A binder for this site on UbiE, a ubiquinone/menaquinone biosynthesis C-methyltransferase from Caproicibacter, faced a mixed chemical problem. The surface was mostly helical, with leucine, valine, alanine and glycine lying among glutamates and arginines. Nonpolar groups gain from being covered, whereas charged groups pay for leaving water unless they find a partner, and one small protein had to accommodate both.

The target sequence was: MDEKRTAARTGPRSAERVRIAGLLLQRTGPLEFRSVLDVGCRRGELLELLLAEHPGIRACGIDLSERRIKAAAERLGGRAQVTVGDAENLPYPDASFDLLICGNPIRRCQTPARAVNQFYRVLRKDGTLILFGYGRTPAGLTLARVVARYGGESGGTCSAKEIRAILERSAFRNVEWESPIKNVYLAAGKK

The starting design, a 65-residue minibinder, was: MISAEEYARELARTGGLILEVLEDAAAAGRDIEALLRRTYRKYRAARERNPHSTPASIFLMYAAD

Computed backbone of the complex, before any changes:
């Protein structure tokens, strides 16, 4: 029999990821939205929670990984539209969503400004953007350290500081930044 | 305020990641009833301060503790 430790503990269900999902449900609870896009939707776990907490919303997910999208489609069934795609070129019309969540910065630093422009484009007026990322295990903190060591922008990396600066320079209003859990950042803004 | 039984039913209704976390906790030998009681107490406390707290949100925030 396979050891549960091997299969479960090295994957995306780390305690930090679980805690972030709870925090996102808490942050989105008071929001009124009829539509949501999850950029970097992985296997659809957050979308499933959002659909349970907000019955009747239109839910979409996009991820670079075909394997993750296949799993998300199986998890969500027809309850959400999930698509393989890139945050820099979102396949949705302007002003399509009330809420956009983007987690685990799956793009290099050269893409964050382009991605943020796409997030702004596809959000409706007064729509909400929520970004979150990890400082400890995936690219965020490690890439920021590498970029800082070499003293400049690299074609493939972007620091958490640079992501914050991009948001603060963007057209988004009411930009907030916080670290609700050690080694995790969360940023929010309004269109 | 919902009861502990209603809390557990809401977690079951939500399903998804909730059930995966419960399954992982059980596989690790944790006392599931104690976990549900502990997170229910967190939920009651959280509702006093934030009426938007839901069973799922609080369970996920505290399940690993």
């Amino acid at each position: 029999m396979d050891e549960k430790r091997t299969a479960a503990r090295t994957g995306p269900r780390s305690a930090e990821r679980v805690r972030i999902a709870g925090l996102l449900l808490q942050r989105t609870g008071p929001l009124e939205f009829r539509s949501v896009l999850d950029v970097g939707c992985r296997r659809g776990e957050l979308l499933e929670l959002l659909l349970a907490e907000h019955p009747g919303i239109r839910a979409c997910g996009i991820d670079l990984s075909e394997r993750r999208i296949k799993a998300a489609a199986e998890r969500l069934g027809g309850r959400a539209q999930v698509t393989v795609g890139d945050a820099e070129n979102l396949p949705y019309p302007d002003a399509s969503f009330d809420l956009l969540i983007c987690g685990n910065p799956i793009r290099r630093c050269q893409t964050p400004a382009r991605a943020v422009n796409q997030f702004y484009r596809v959000l409706r007026k007064d729509g909400t953007l929520i970004l979150f990322g990890y400082g400890r295990t995936p690219a965020g903190l490690t890439l920021a350290r590498v970029v800082a060591r070499y003293g400049g922008e690299s074609g493939g990396t972007c620091s958490a500081k640079e992501i914050r600066a991009i948001l603060e320079r963007s057209a988004f209003r009411n930009v907030e930044w916080e670290s609700p859990i050690k080694n995790v950042y969360l940023a929010a803004g309004k269109k | 305020m919902i009861s502990a039984e209603e809390y557990a039913r809401e977690l079951a209704r939500t399903g998804g990641l909730i059930l995966e976390v419960l399954e992982d906790a059980a596989a690790a030998g944790r006392d599931i009833e104690a976990l549900l009681r502990r997170t229910y107490r967190k939920y009651r406390a959280a509702r006093e301060r934030n009426p938007h707290s839901t069973p799922a949100s609080i369970f996920l925030m505290y399940a690993a503790d």

All structures and binding outcomes described here are computational predictions, and none was measured.

At the start, the binder's helix 4 laid Ser57, Leu60 and Met61 against the target helix spanning Val18 to Gln26. Two salt bridges added to this: binder Glu20 with target Arg75, and binder Asp65 with target Arg19.

Round 1 combined T14A in helix 1 with G16R in helix 2, and the calculation was essentially indifferent. Binder position 14 stayed at the fringe of the interface. Where glycine had only grazed the target, Arg16 made a backbone hydrogen bond with target Glu48, but it also brought positive charge near target Arg75, and binder Leu17 lost contact with target Leu49. Gains and costs may have cancelled, and the starting design remained the running best.

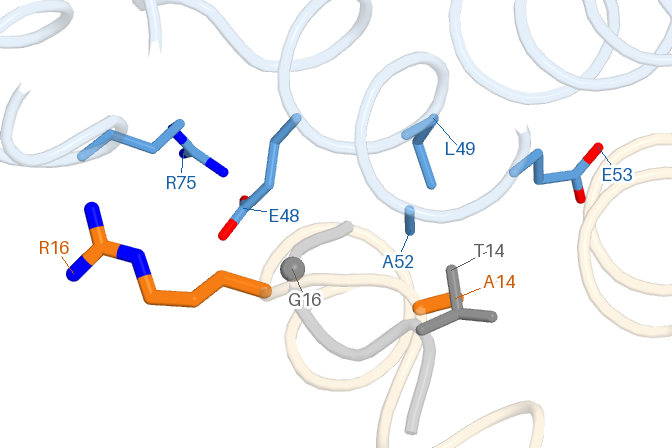
G16R and T14A near target Glu48, Leu49, Ala52, Glu53 and Arg75, with old side chains gray, new ones orange and target residues blue. Here and below, any dashes link polar atoms that lie close in one sampled model; the text follows the consensus of the predictions, so the two can differ.

In round 2, L60T was strongly disfavored by the calculation. Leu60, in helix 4, had nestled against the target's Val18, Ala21, Gly22 and Leu49, and with threonine there the binder could not be placed reliably. A shorter, partly polar side chain probably covered this nonpolar patch poorly.

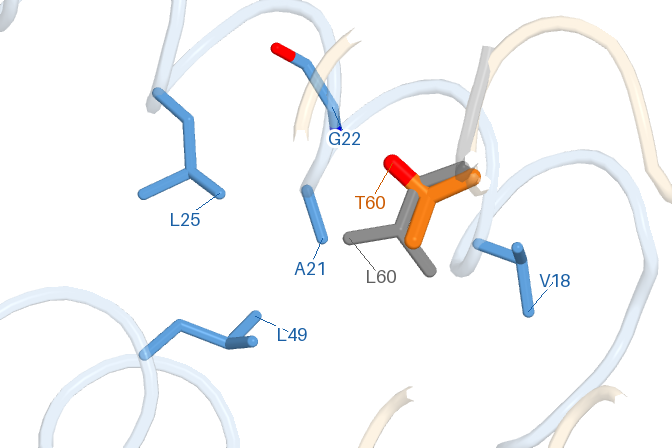
L60T laid onto the earlier pose, with target Val18, Ala21, Gly22, Leu25 and Leu49.

Round 3 paired R13K in helix 1 with S53W in a loop, and was neither favored nor disfavored. Binder position 13 lost its faint contact with target Ala52. Tryptophan rested against target Gln26, to which serine had hydrogen-bonded, and binder Met61 reached target Arg19. The hydrogen bond thus appeared replaceable, but neither mutation was kept.

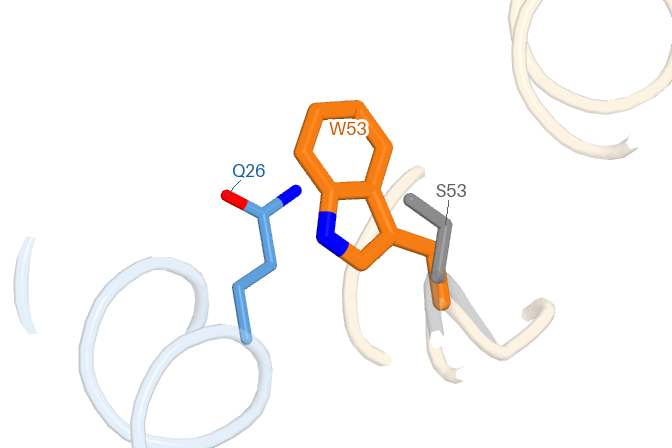
S53W beside target Gln26.

Round 4 brought back G16R, now with A64Y, and the calculation strongly favored the pair. Binder Arg16 again bonded to Glu48, but this time it also formed a salt bridge with target Glu74, lay along target Arg75 and hydrogen-bonded to its backbone, despite their like charges. In the terminal loop, Tyr64 covered the target's Thr10, Ala15 and Val18, where alanine had scarcely reached the surface. The Leu17 contact with target Leu49 was again lost. Round 1 suggested that arginine alone was insufficient, although neither mutation was isolated. Both entered the running best.

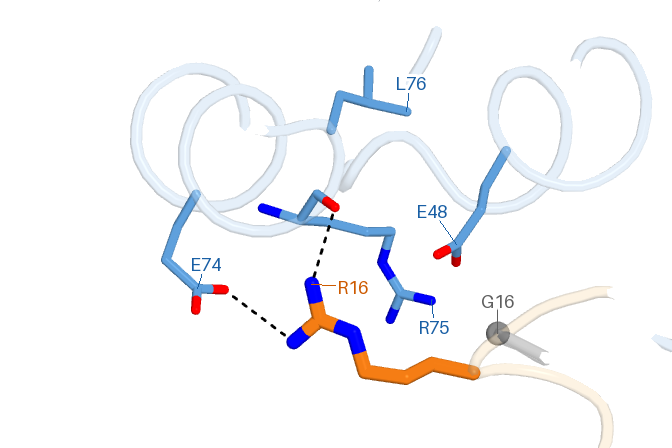
G16R among target Glu48, Glu74, Arg75 and Leu76.

D24T and I58T, in round 5, were disfavored. Asp24 in helix 2 had rested on target Thr10, and Ile58 in helix 4 had brushed target Gln26, whereas neither threonine held a steady contact. Binder Ser53 also lost its hydrogen bond, and binder Arg16 drew near another positive charge, target Arg79. These small costs may have added up.

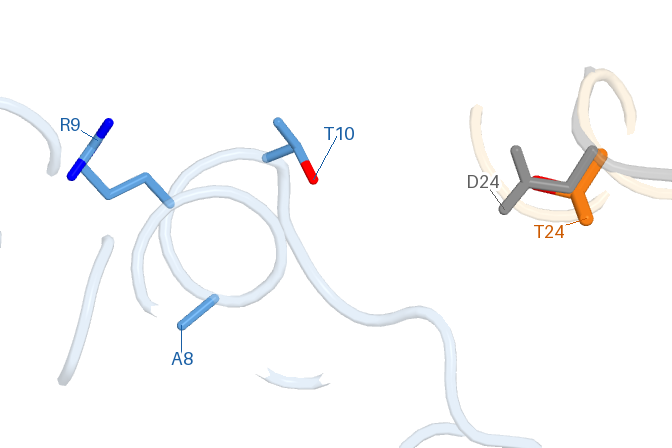
D24T near target Ala8, Arg9 and Thr10.

The calculation heavily disfavored round 6, S53A with Y64D, and gave no dependable binding geometry. Alanine lacked the hydroxyl that had bonded to target Gln26, while aspartate put a charge where an aromatic ring had covered target Ala15 and Val18. Since binder Ser53 had already proved replaceable, Y64D was the likelier cause.

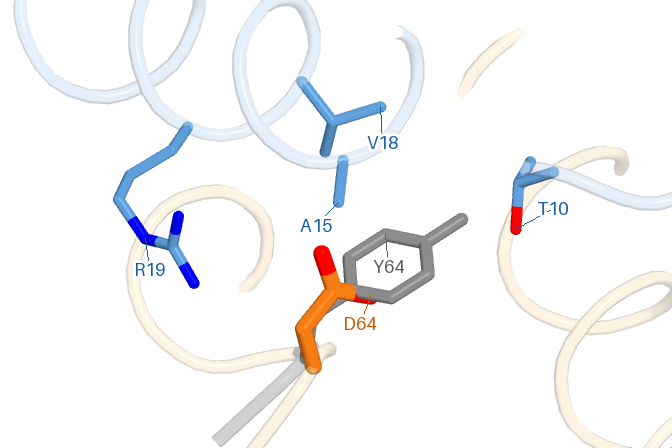
Y64D laid onto the earlier pose, with target Thr10, Ala15, Val18 and Arg19.

Round 7 made two mutations in helix 4, I58L and L60Y, and was disfavored by a wide margin. The model could not settle the binder on the target. Binder Ile58 had been peripheral, so suspicion fell on Tyr60, whose rigid ring may not have fitted leucine's place among the target's Val18, Gly22 and Leu49.

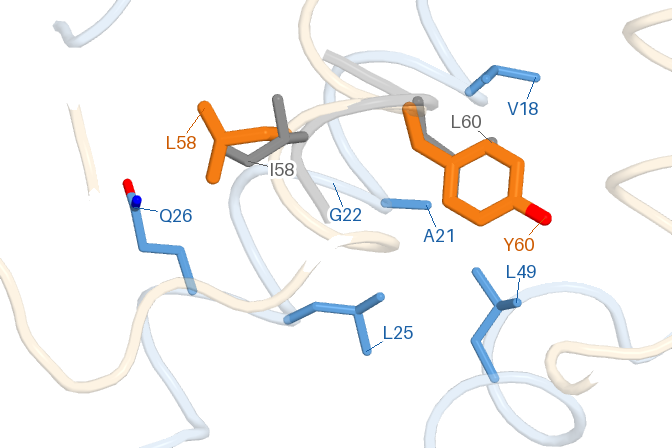
L60Y and I58L with target Val18, Ala21, Gly22, Leu25, Gln26 and Leu49.

In round 8, R16L and D24K in helix 2 were strongly disfavored. Binder Leu16 kept the backbone bond with target Glu48 and leaned against that residue, but lost the links to target Glu74 and Arg75. Lys24 only skimmed the target's Thr10 and Ser14, and binder Met61 left target Gln26. Leucine cannot pair with a carboxylate, which plausibly explained part of the decline.

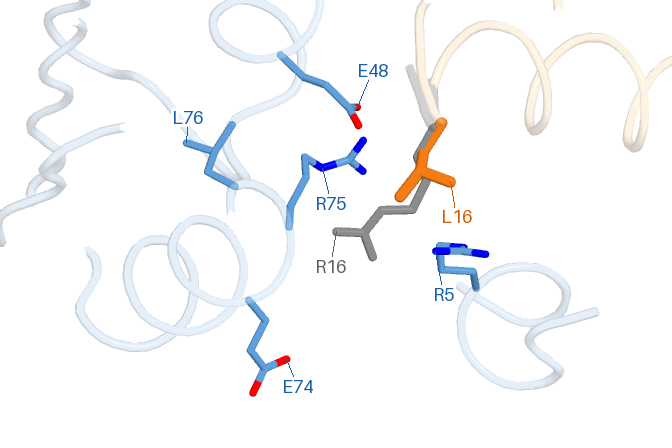
R16L with target Arg5, Glu48, Glu74, Arg75 and Leu76.

Round 9 joined T54N to L60Y, and the calculation came down heavily against it. The binder's loop residue Thr54 had touched and hydrogen-bonded to target Glu53, but the variant's placement was too uncertain to show whether asparagine could do likewise. Two such results with Tyr60 pointed to the tyrosine, without clearing its partners.

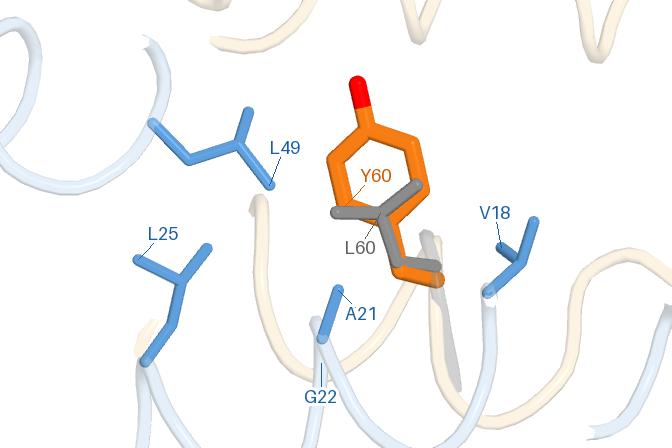
L60Y with target Val18, Ala21, Gly22, Leu25 and Leu49.

T14K with E20D, in round 10, was also sharply disfavored. Binder Lys14 remained as marginal as threonine, despite the nearby target Glu48 and Glu53. In helix 2, Asp20 lost the salt bridge to target Arg75, and binder Arg16 lost its bond to that residue's backbone. Aspartate has glutamate's charge but is one methylene shorter, so reach may have been the problem.

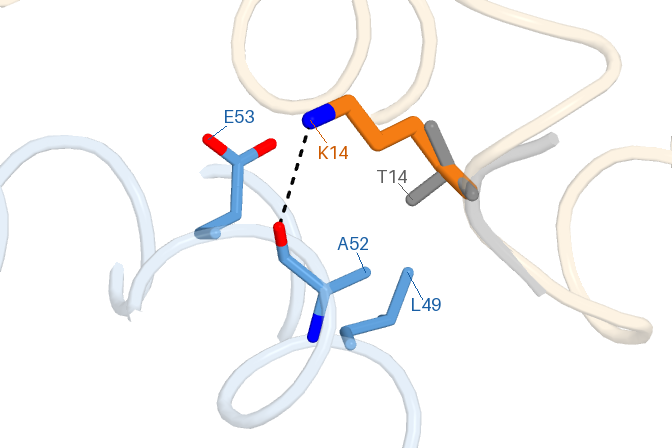
T14K near target Leu49, Ala52 and Glu53.

Round 11 introduced R16H and A56L, a pair strongly disfavored by the calculation. In helix 4, Leu56 pressed against the target's Leu25, Leu49 and Glu53, more fully than alanine had. Binder His16 hydrogen-bonded to target Glu48 and still touched Arg75 but, being shorter and usually neutral, made no salt bridge with Glu74. The added packing either failed to compensate or was itself crowding the interface.

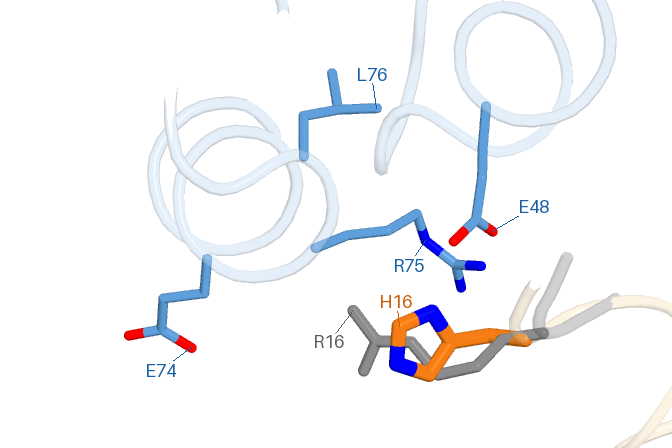
R16H with target Glu48, Glu74, Arg75 and Leu76.

In round 12, the calculation favored L19P together with S53A. Binder position 19, in helix 2, had no steady target contact before or after, and Ala53 gave up the hydrogen bond to target Gln26. Binder Met61 also left Gln26, and binder Arg16 lost its bond to the backbone of target Arg75. The contacts did not explain the gain, which was surprising because proline usually disrupts helices. Both mutations joined the running best.

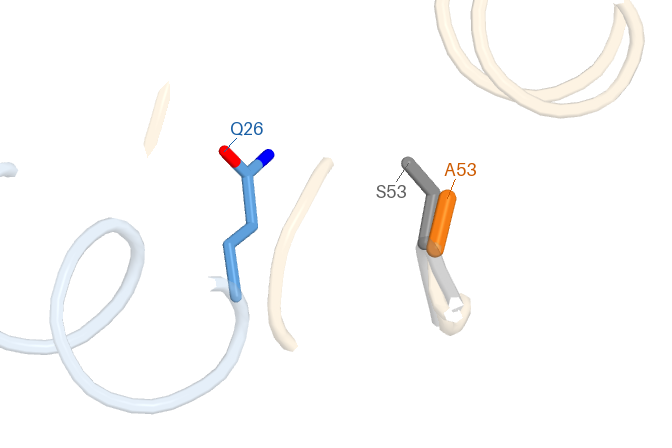
S53A beside target Gln26.

Round 13, R16Q with E23I in helix 2, was disfavored by a large margin. Binder position 23 stayed clear of the target. Gln16 kept the backbone bond with target Glu48 and lay against it and Arg75, but the salt bridge to Glu74 disappeared. Being long and polar was apparently not enough without the charge.

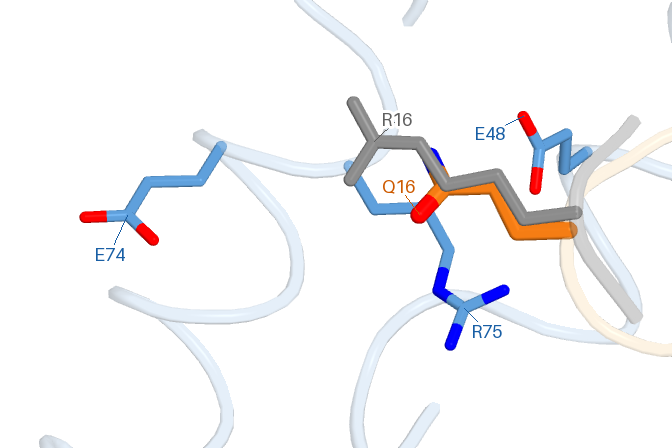
R16Q with target Glu48, Glu74 and Arg75.

R16H returned alongside S57Y in round 14, and the combination was heavily disfavored. No trustworthy complex emerged. Histidine removed the arginine that had paired with target Glu74, while tyrosine added bulk to helix 4 where a small serine had met target Leu25. Either could have been responsible.

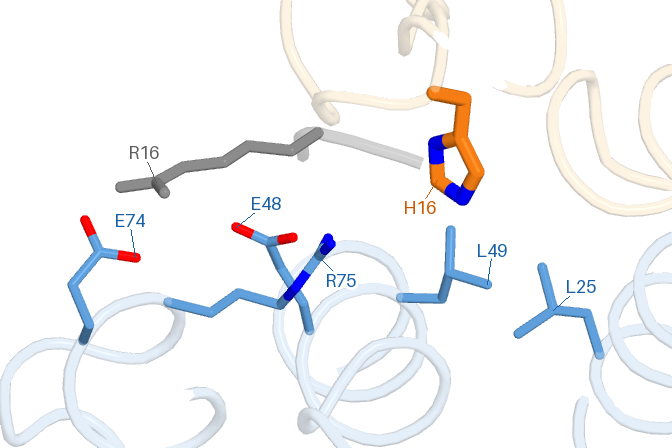
R16H laid onto the earlier pose, with target Leu25, Glu48, Leu49, Glu74 and Arg75.

Round 15 tested S57A alone, and the calculation disfavored it. Binder Ala57 still touched target Leu25, and both it and binder Met61 gained contact with target Gln26. Serine's hydroxyl seemed to matter, but the contacts did not reveal why.

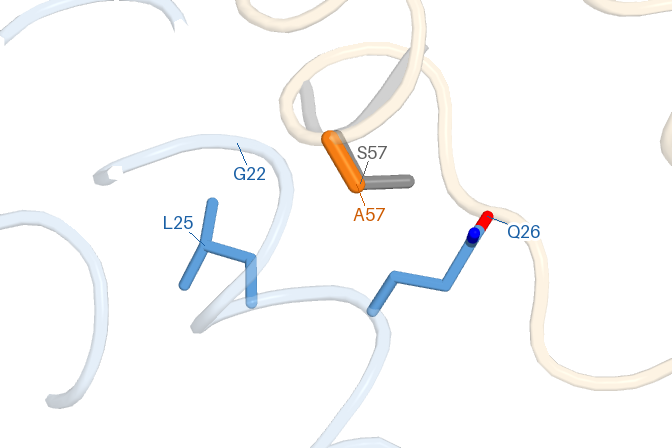
S57A with target Gly22, Leu25 and Gln26.

D65A, the sole mutation of round 16, was favored. The binder's terminal aspartate had formed a salt bridge with target Arg19, whereas alanine made no lasting contact. The contacts therefore offered no explanation, although a salt bridge at a mobile chain end may barely repay the cost of shedding water. Ala65 was carried into the running best.

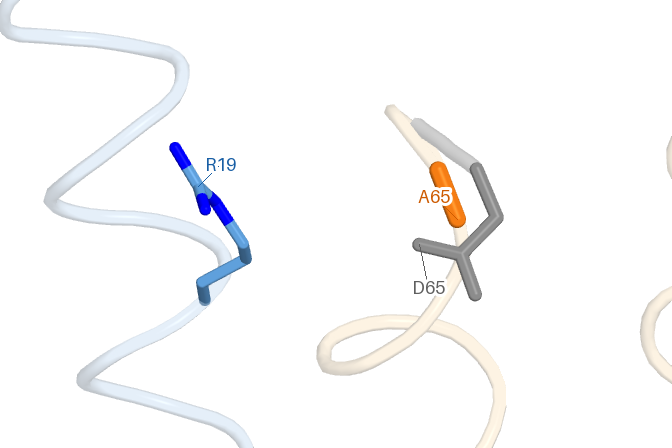
D65A beside target Arg19.

Round 17 combined R13E with S57A, and the calculation strongly disfavored it. Binder Arg13 had by then been hydrogen-bonding to the backbone of target Ala52, and glutamate made no steady contact. Ala57 and Met61 again reached target Gln26, but binder Thr14 left target Ala52, Leu60 left target Ala21, and Arg16 lost its bridge to target Glu74. The decline exceeded that for S57A in round 15, suggesting an added cost of reversing a charge near the target's glutamates.

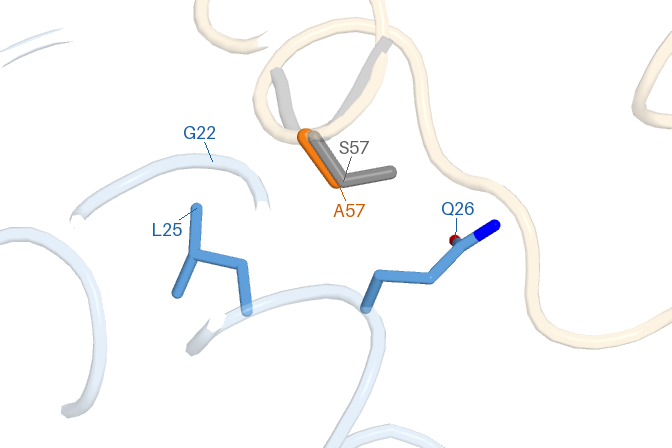
S57A with target Gly22, Leu25 and Gln26.

The best design overall came from round 16 and carried G16R, L19P, S53A, A64Y and D65A. It was strongly favored over the start, and its interface was predicted with confidence.

Its sequence was: MISAEEYARELARTGRLIPEVLEDAAAAGRDIEALLRRTYRKYRAARERNPHATPASIFLMYAYA

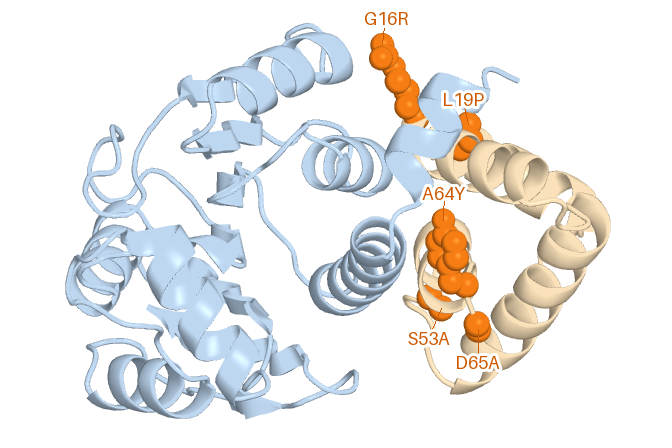
The final complex, with the target pale blue, the binder pale orange and side chains that differ from the start as orange spheres.

The predictions favored a binder that covered the target's nonpolar patch and paired with the charges around it. On the patch, this meant leucine at binder position 60, methionine beside it at 61, a small serine at 57 and an aromatic tyrosine at 64 over target Ala15 and Val18. Around it, the favored designs had long charged side chains: Arg16 for target Glu74, Glu20 for target Arg75 and Arg13 for the backbone of target Ala52. Binder Thr54 supplied a hydrogen bond to target Glu53. Support was most direct for Leu60 and Ser57, which were mutated singly, while the other preferences rested on paired mutations or on contacts alone.

The predictions argued against threonine or tyrosine at binder position 60, alanine at 57, acids at 13 or 64, a shorter acid at 20 and neutral replacements for Arg16. They did not require the hydrogen bond to target Gln26, and they preferred alanine at 65 to a salt bridge with target Arg19.